# Reading the interface between a minibinder and an ACT domain

The surface covered by this binder was mostly β-sheet, with aromatic and aliphatic side chains lying among serines and charged residues, and with loops and helices at its margins. It belonged to an amino acid-binding ACT domain protein from Campylobacterales. The binder had 68 residues arranged in three helices.

Target sequence: MSKIIKQLSVFVENKKGELSDITTLLASSNVSIKSINLSDASDFGILRLIVSDNDKAKAILNEAGFSSRFTDVFAVEVSDHIGSFNSVIKALAKENINIEYTYTLSNAQIGAFIFKVSDRELTHAIKTLESDGINLLSEV

Starting binder: PPPTLASERRRNRRLKRQSRALIRELRRIGAASEDTVRFLQDVLANIADEDLQLFVDFLQRWLARARQ

Here is the predicted structure of the unmutated complex.
């Protein structure tokens, strides 16, 4: 199975209520949010969503006037062993692969992190981590 | 096939040119004030390359609304 996870990236202005509007639209349409991250910017943000139904979420947000796109990411399972996250960081650094951002995947049953690398390096990053015995999720 | 570094750089240059043209058009038709143009220019200067297409989509949607 592919290890590429689709993130929904949404351009948001820093206006009151936009985050609430988005989460309400998704909830009312029976789309669950598995993880959420907002980039840090003073006047705008990129809302990053891992959701239960990608196509439905994108359609709902587009109909409501939000601009959104899918971004290819991958999810790394984190064990409860000390240094598990560090081993992922070191494996990518050894291959000179830049991590653009990472955030937690909030699924309560499995600790995991979402990682974004350039699309150019995505396949290489996945293969590198798998060759080092690091577990990647096929679905979230 | 996976994108090359050269193709990524070309895409990013194209999207930046497109963004600047869209901002200029929003200014020309009066849809964006000078303060708003400055804001959009600051967004373009600080947005990550991976998000450039999303920003173009946002500007295009704005322009479409302004022309209605």
């Amino acid at each position: 199975m592919s290890k590429i996870i689709k993130q929904l990236s949404v351009f948001v202005e820093n206006k009151k209520g936009e985050l609430s509007d988005i989460t309400t639209l998704l909830a009312s349409s029976n789309v669950s949010i598995k993880s959420i991250n907002l980039s840090d910017a003073s006047d705008f943000g990129i809302l990053r969503l891992i959701v239960s139904d990608n196509d439905k979420a994108k359609a709902i947000l587009n109909e409501a006037g939000f601009s959104s796109r899918f971004t290819d990411v991958f999810a790394v399972e984190v064990s409860d062993h000390i240094g598990s996250f560090n081993s992922v960081i070191k494996a990518l650094a050894k291959e000179n692969i830049n991590i653009e951002y990472t955030y937690t995947l909030s699924n309560a049953q499995i600790g995991a992190f979402i990682f974004k690398v350039s699309d150019r390096e995505l396949t290489h990053a996945i293969k590198t981590l798998e060759s080092d015995g690091i577990n990647l999720l096929s679905e979230v | 096939p996976p994108p090359t570094l050269a193709s990524e750089r070309r895409r990013n240059r194209r999207l930046k040119r497109q963004s600047r043209a869209l901002i200029r058009e929003l200014r020309r038709i009066g849809a964006a004030s000078e303060d708003t143009v400055r804001f959009l220019q600051d967004v373009l200067a600080n947005i990550a390359d991976e998000d450039l297409q999303l920003f173009v989509d946002f500007l295009q949607r704005w322009l479409a609304r302004a022309r209605q």

All structures and outcomes here were computed by a prediction model, not measured, and may not reflect real binding. Each variant was made from the best design so far, called the incumbent, and compared with it.

## Helices 1 and 2 against the target

The first variant changed binder phenylalanine 39 to alanine in helix 2, where the ring had rested against target Asp43. As a result, predicted affinity rose sharply, and this design became the incumbent. Ala39 still touched Asp43, while binder Leu40 and Phe58 gained contact with target Phe44 and binder Ile47 lost it. Removing the ring probably let the helices settle differently around Phe44.

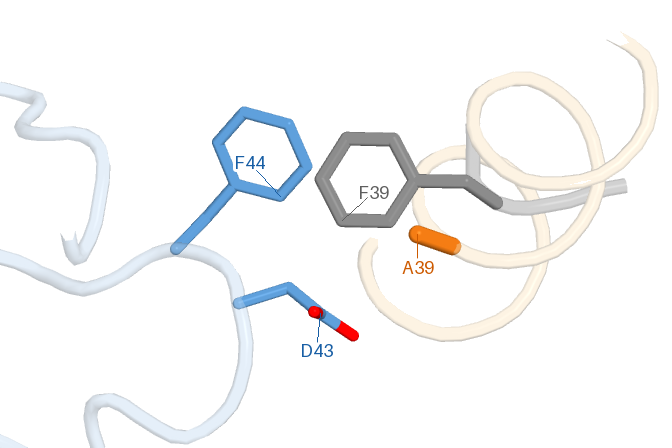
Phenylalanine 39 to alanine, with the old side chain in gray, the new one in orange, and target Asp43 and Phe44 in blue. Throughout, dashed lines are the polar contacts of just the one model drawn; some don't hold up in repeat predictions, and the text doesn't count them.

In helix 1, glutamate 8 to arginine replaced a residue that formed a salt bridge with target Arg120. Compared with the incumbent, this binder showed a loss of predicted affinity. Arg8 still lay against Arg120, so an attraction had become a pairing of like charges, the likely source of the penalty.

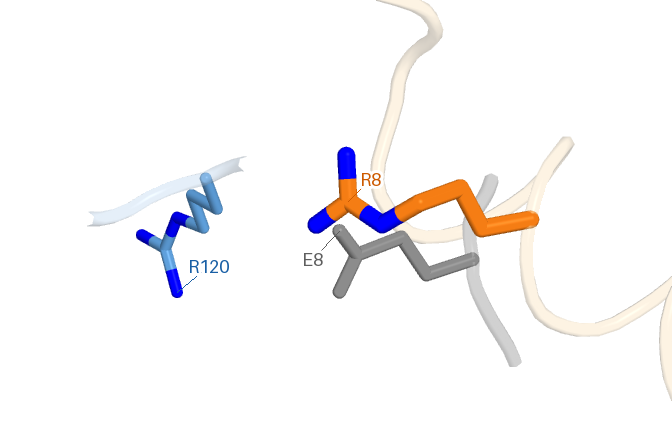
Glutamate 8 to arginine, beside target Arg120.

## Helices 2 and 3 across the sheet

Leucine 54 to aspartate and phenylalanine 58 to leucine came together in helix 3. Leu54 had touched target Ser9, Phe11, Ile46, Ser67, Ser68 and Arg69, and Phe58 had met target Phe11 and Phe44. With both introduced, the computed verdict was severe impairment, and the binder could no longer be placed reliably. Burying a charge against the sheet was a plausible cause, although the lost ring may also have mattered.

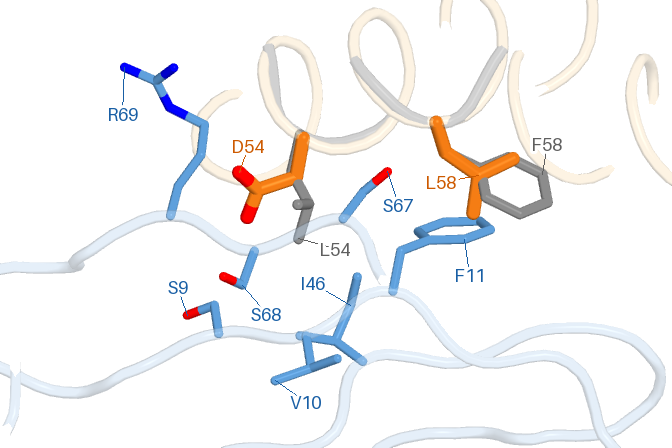
Leucine 54 to aspartate and phenylalanine 58 to leucine, laid onto the incumbent's pose near target Ser9, Phe11, Ile46 and Arg69.

Another pair combined leucine 40 to lysine with phenylalanine 58 to isoleucine. Both original residues touched target Phe44, and Phe58 also touched target Phe11. As a result of the pair, modelled affinity decreased. Lys40 formed a salt bridge with target Glu13, and Ile58 met target Phe11 and Ser67, but neither reached Phe44. The new ion pair apparently did not repay the lost nonpolar packing, though neither replacement could be blamed alone.

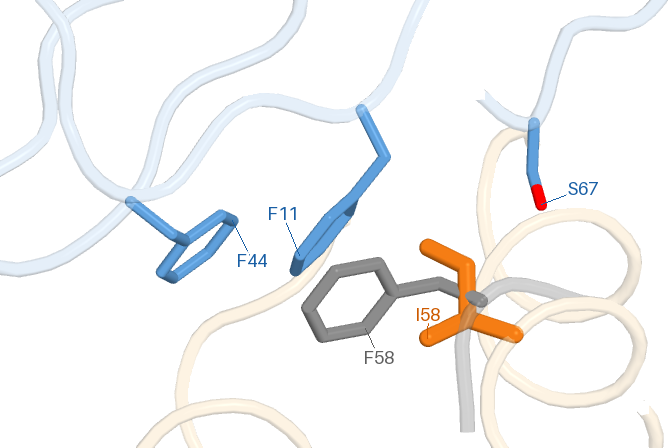
Phenylalanine 58 to isoleucine, with target Phe11, Phe44 and Ser67.

Aspartate 42 to glutamate lengthened a helix 2 residue that had no lasting contact with the target. Relative to the incumbent, predicted affinity was about the same, and the replacement was not kept. Glu42 found no steady partner either, as suited a conservative change outside the contact surface.

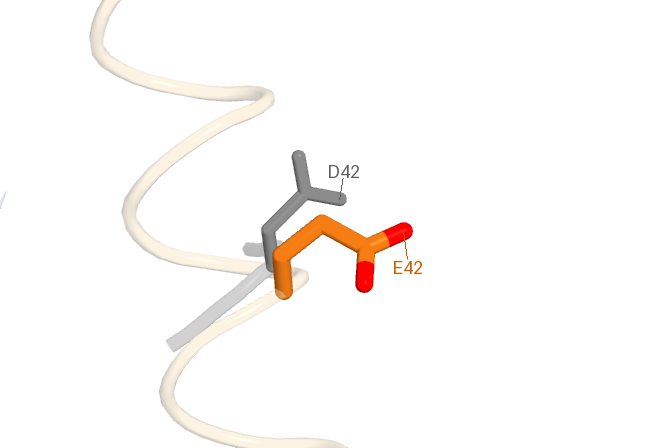
Aspartate 42 to glutamate, with no target residue near enough to draw.

Leucine 54 to proline returned to the side chain lying among target Phe11, Ile46 and the strand from Ser67 to Arg69. The predicted verdict for binding was a large impairment. No dependable bound arrangement emerged. Proline lacks the backbone amide hydrogen needed within a helix, so it may have distorted helix 3 as well as removing the leucine's packing.

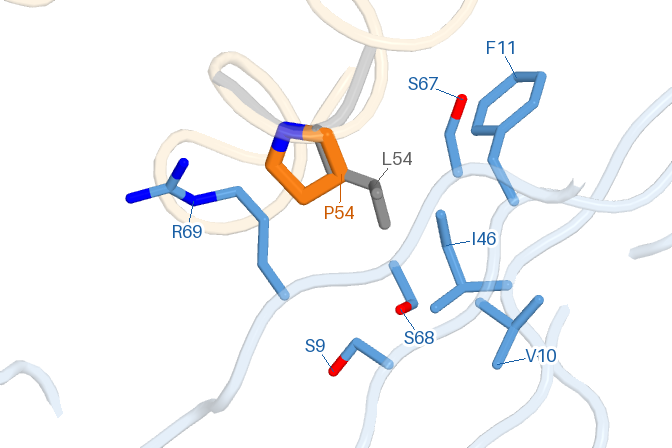
Leucine 54 to proline, superimposed on the incumbent's pose by target Phe11, Ile46 and Ser67 to Arg69.

Farther along helix 3, arginine 61 to glutamine replaced a residue that hydrogen-bonded to target Asn62 and touched target Gly65. Expected affinity held after this replacement, and the incumbent stayed. Gln61 bonded to target Ser67 instead, so one polar contact may have stood in for another.

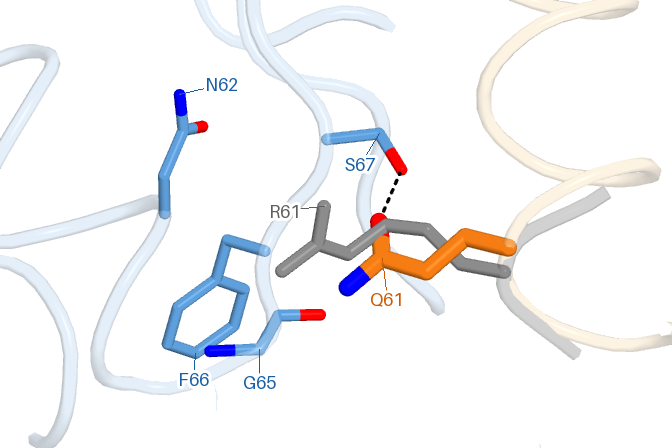
Arginine 61 to glutamine, near target Asn62, Gly65, Phe66 and Ser67.

Aspartate 51 to valine altered a residue that sat against target Ile46. Compared with the incumbent, the variant showed a steep loss of predicted affinity. Its position on the target became uncertain, which the old contact did not explain, since valine would ordinarily suit an isoleucine neighbor. Aspartate may have supplied a useful charge or stabilized the first turn of helix 3.

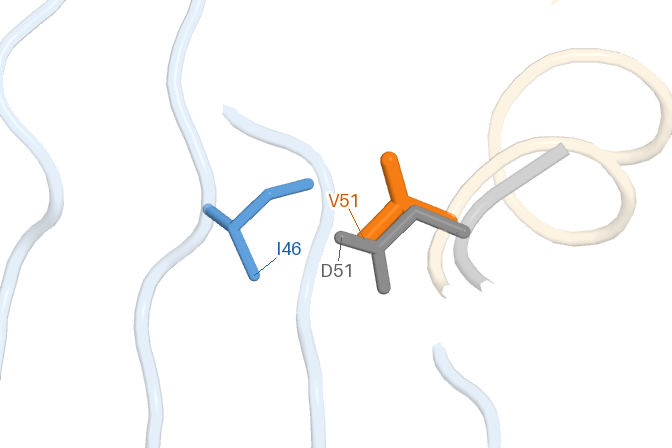
Aspartate 51 to valine, beside target Ile46.

Leucine 54 to glutamine put a neutral, polar side chain where leucine had met target Phe11, Ile46 and their neighbors. With glutamine introduced, the computed verdict was severe impairment, and no trustworthy pose remained. Glutamine is uncharged and comfortable in helices, so charge and helix distortion could not account for every loss at this position. The simplest shared explanation was a need for leucine's nonpolar packing.

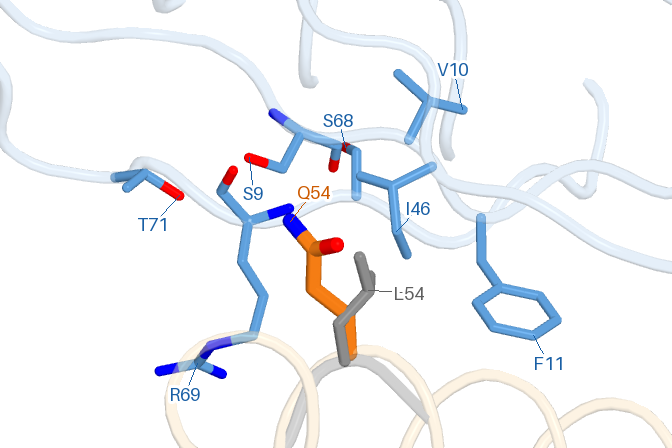
Leucine 54 to glutamine, laid onto the incumbent's pose near target Phe11, Ile46, Arg69 and Thr71.

Alanine 39 to isoleucine enlarged the helix 2 residue touching target Asp43. As a result, predicted affinity fell sharply. Ile39 reached both Asp43 and Phe44 on the target, but binder Val43 lost contact with target Phe11. Both isoleucine and phenylalanine had now fared much worse than alanine, suggesting that bulk here kept the helix from seating well, even when the larger residue made an extra contact.

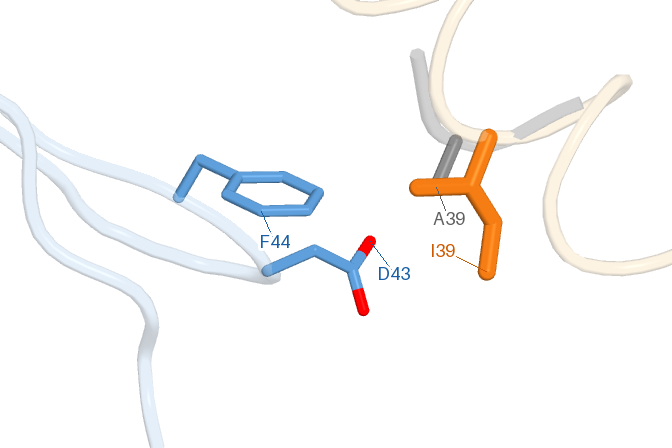
Alanine 39 to isoleucine, with target Asp43 and Phe44.

## Charged residues around the rim

Glutamate 8 to arginine was next paired with aspartate 57 to leucine. The two acids had formed salt bridges with target Arg120 and Arg69, respectively. Against the incumbent, this binder lost predicted affinity. Arg8 again faced a like charge, and Leu57 touched target Ser67 in place of the old bridge. Because Arg8 had been unfavorable alone, the effect of Leu57 remained unclear.

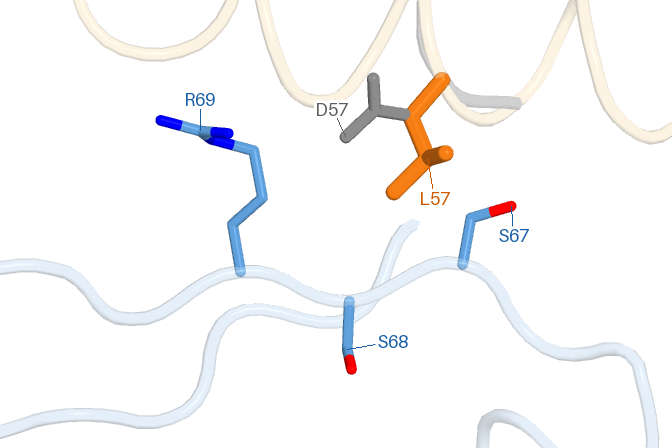
Aspartate 57 to leucine, near target Ser67, Ser68 and Arg69.

Aspartate 35 to arginine and aspartate 49 to proline changed two residues without stable target partners. With both introduced, the predicted verdict was improvement, and the pair was carried forward. Arg35 formed a salt bridge with target Asp43, and binder Ala39 gained contact with target Phe44. Pro49 made no steady contact but began helix 3, where proline can restrain the backbone without breaking a helix. Either replacement could have contributed.

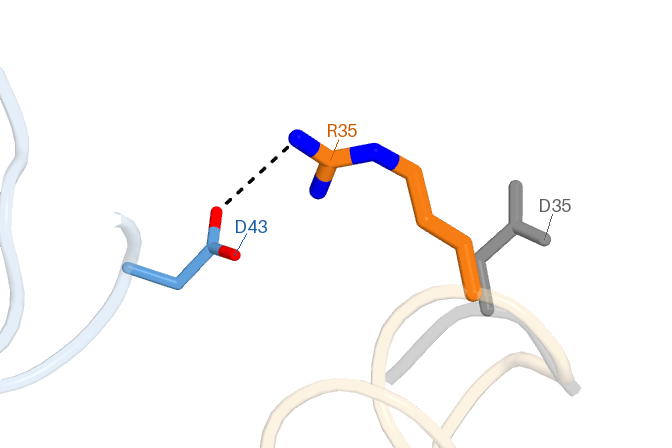
Aspartate 35 to arginine, beside target Asp43.

Glutamate 50 to serine shortened a residue that touched target Lys116 and lay near target Glu100. As a result, modelled affinity increased, and the variant became the incumbent. Ser50 kept the Lys116 contact and hydrogen-bonded to Glu100, including through backbone. Nearby, binder Ile47 met target Ile46, and binder Ala48 met target Tyr101. Exchanging a repelling acid for a small hydrogen-bond donor probably let this stretch fit more closely.

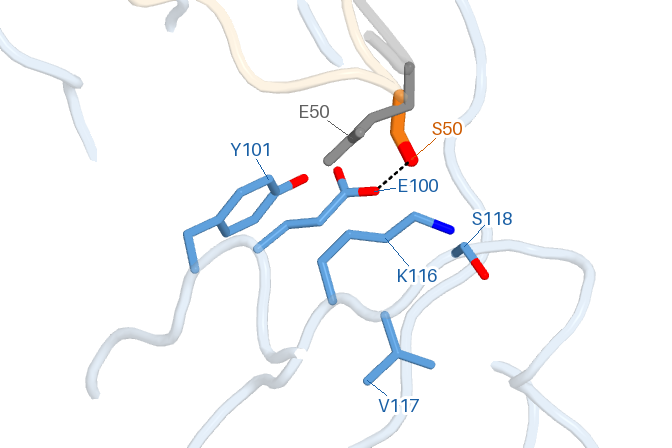
Glutamate 50 to serine, near target Glu100, Tyr101 and Lys116.

Arginine 35 to glutamate reversed the charge of the residue bridged to target Asp43. Compared with the incumbent, the variant showed little change in expected affinity, and Arg35 was retained. Glu35 had no persistent target contact. The bridge therefore seemed dispensable, hinting that the earlier paired gain owed more to Pro49 or to the removal of Asp35.

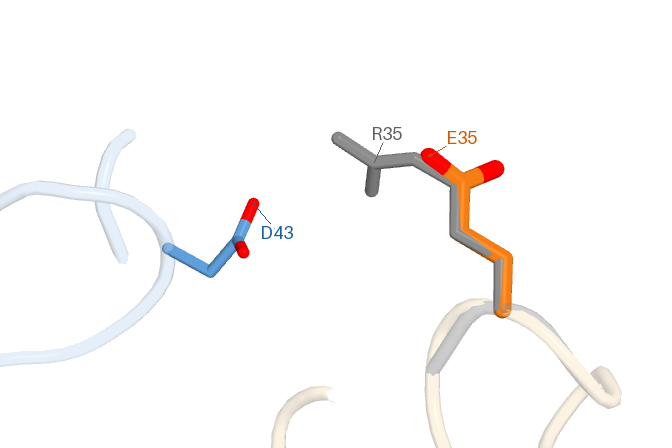
Arginine 35 to glutamate, with target Asp43.

## Helix 1 and the loop before helix 3

Leucine 5 to glutamate placed an acid where leucine had leaned on target Arg120. The computed verdict for binding was no appreciable change, so the incumbent stood. Glu5 touched Arg120 without forming a salt bridge, a reminder that neighboring opposite charges do not always pair.

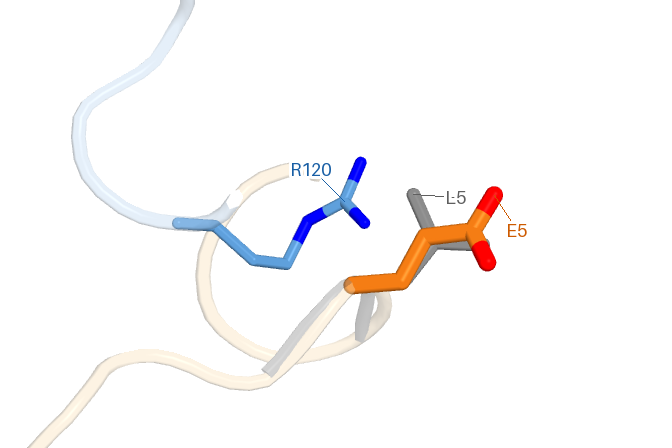
Leucine 5 to glutamate, beside target Arg120.

Leucine 5 to phenylalanine brought a ring to the same contact with target Arg120. Following this replacement, predicted affinity held, and leucine stayed. Phe5 also lay against the arginine. Aromatic rings can attract a guanidinium group, but no benefit was apparent here.

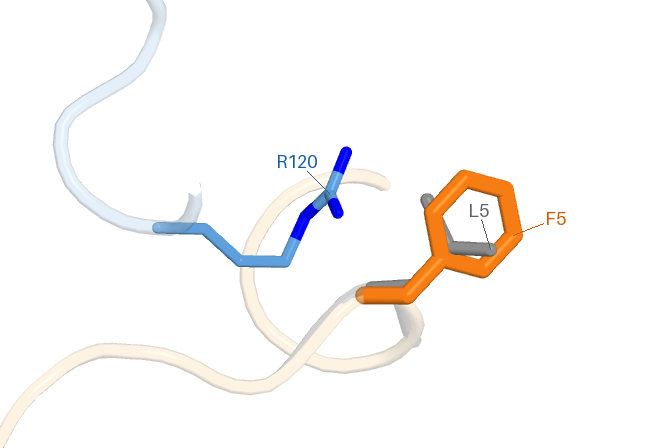
Leucine 5 to phenylalanine, beside target Arg120.

Alanine 48 to methionine extended a loop residue that touched target Tyr101. Relative to the incumbent, modelled affinity was essentially unchanged, and the variant was set aside. Met48 met target Glu100 instead. Target Ile46 regained contact with binder Leu54 and lost it with binder Ile47, while binder Ser50 left target Lys116, so the shifts may have roughly cancelled.

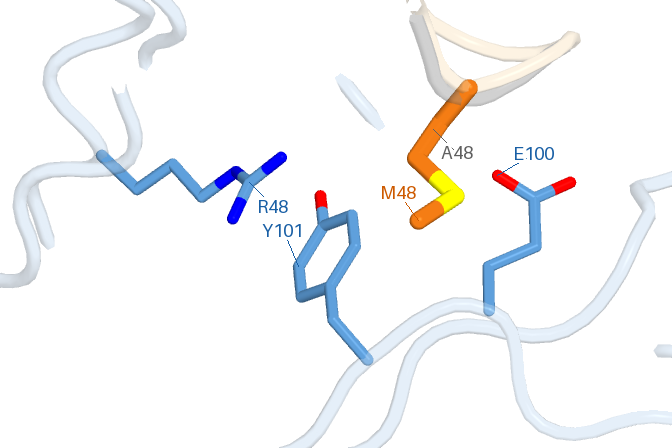
Alanine 48 to methionine, near target Arg48, Glu100 and Tyr101.

Leucine 5 to proline again changed the residue resting on target Arg120. With proline introduced, the predicted verdict was no real change, and the incumbent remained. Pro5 kept the contact. Its place at the beginning of helix 1 probably made proline acceptable, and the similar results for such different side chains suggested an undemanding position.

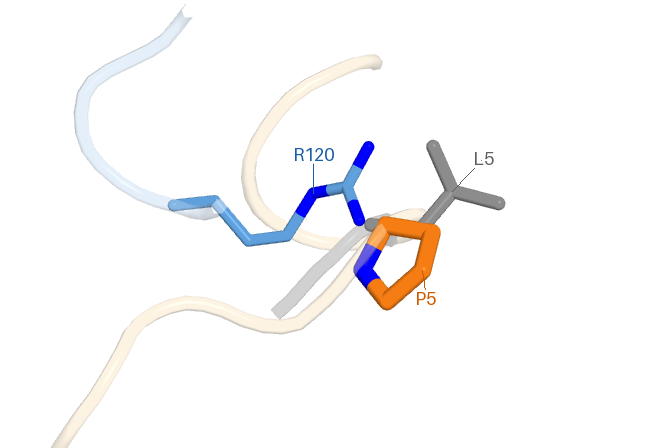
Leucine 5 to proline, beside target Arg120.

## The whole interface

The best design carried phenylalanine 39 to alanine, aspartate 35 to arginine, aspartate 49 to proline and glutamate 50 to serine. It was predicted to bind far better than the starting design, with a confidently modelled interface.

Final binder: PPPTLASERRRNRRLKRQSRALIRELRRIGAASERTVRALQDVLANIAPSDLQLFVDFLQRWLARARQ

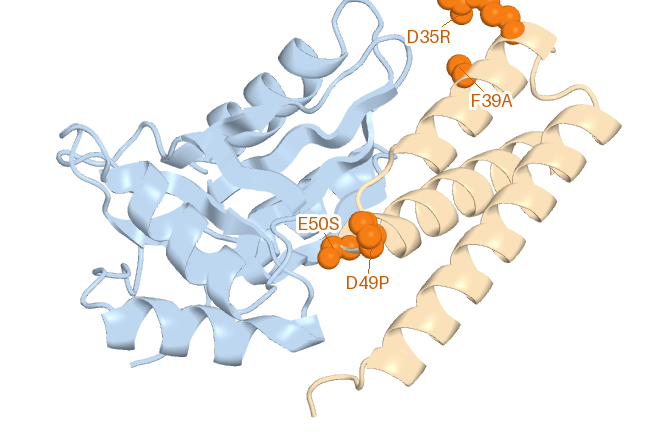
The final complex, with the target in pale blue, the binder in pale orange, and side chains that differ from the start as orange spheres.

The predictions favored a nonpolar center over target Phe11 and Phe44, with leucine at binder position 54 and a small side chain at 39. Binder Leu40, Val43, Phe55 and Phe58 completed this patch, although none was tested alone. Around it, they favored an acid at binder position 8 facing target Arg120, a small hydrogen-bond donor at 50 facing target Glu100, and aspartate at 51, which formed a salt bridge with target Arg48 in the final model. Arg35 and Pro49 were favored as a pair, while binder positions 5, 42, 48 and 61 tolerated the replacements tried.

The choices to avoid in the binder, according to the predictions, were bulk at 39, a polar residue or proline at 54, valine at 51, and like charges opposite target Arg120 at position 8 or target Glu100 at position 50.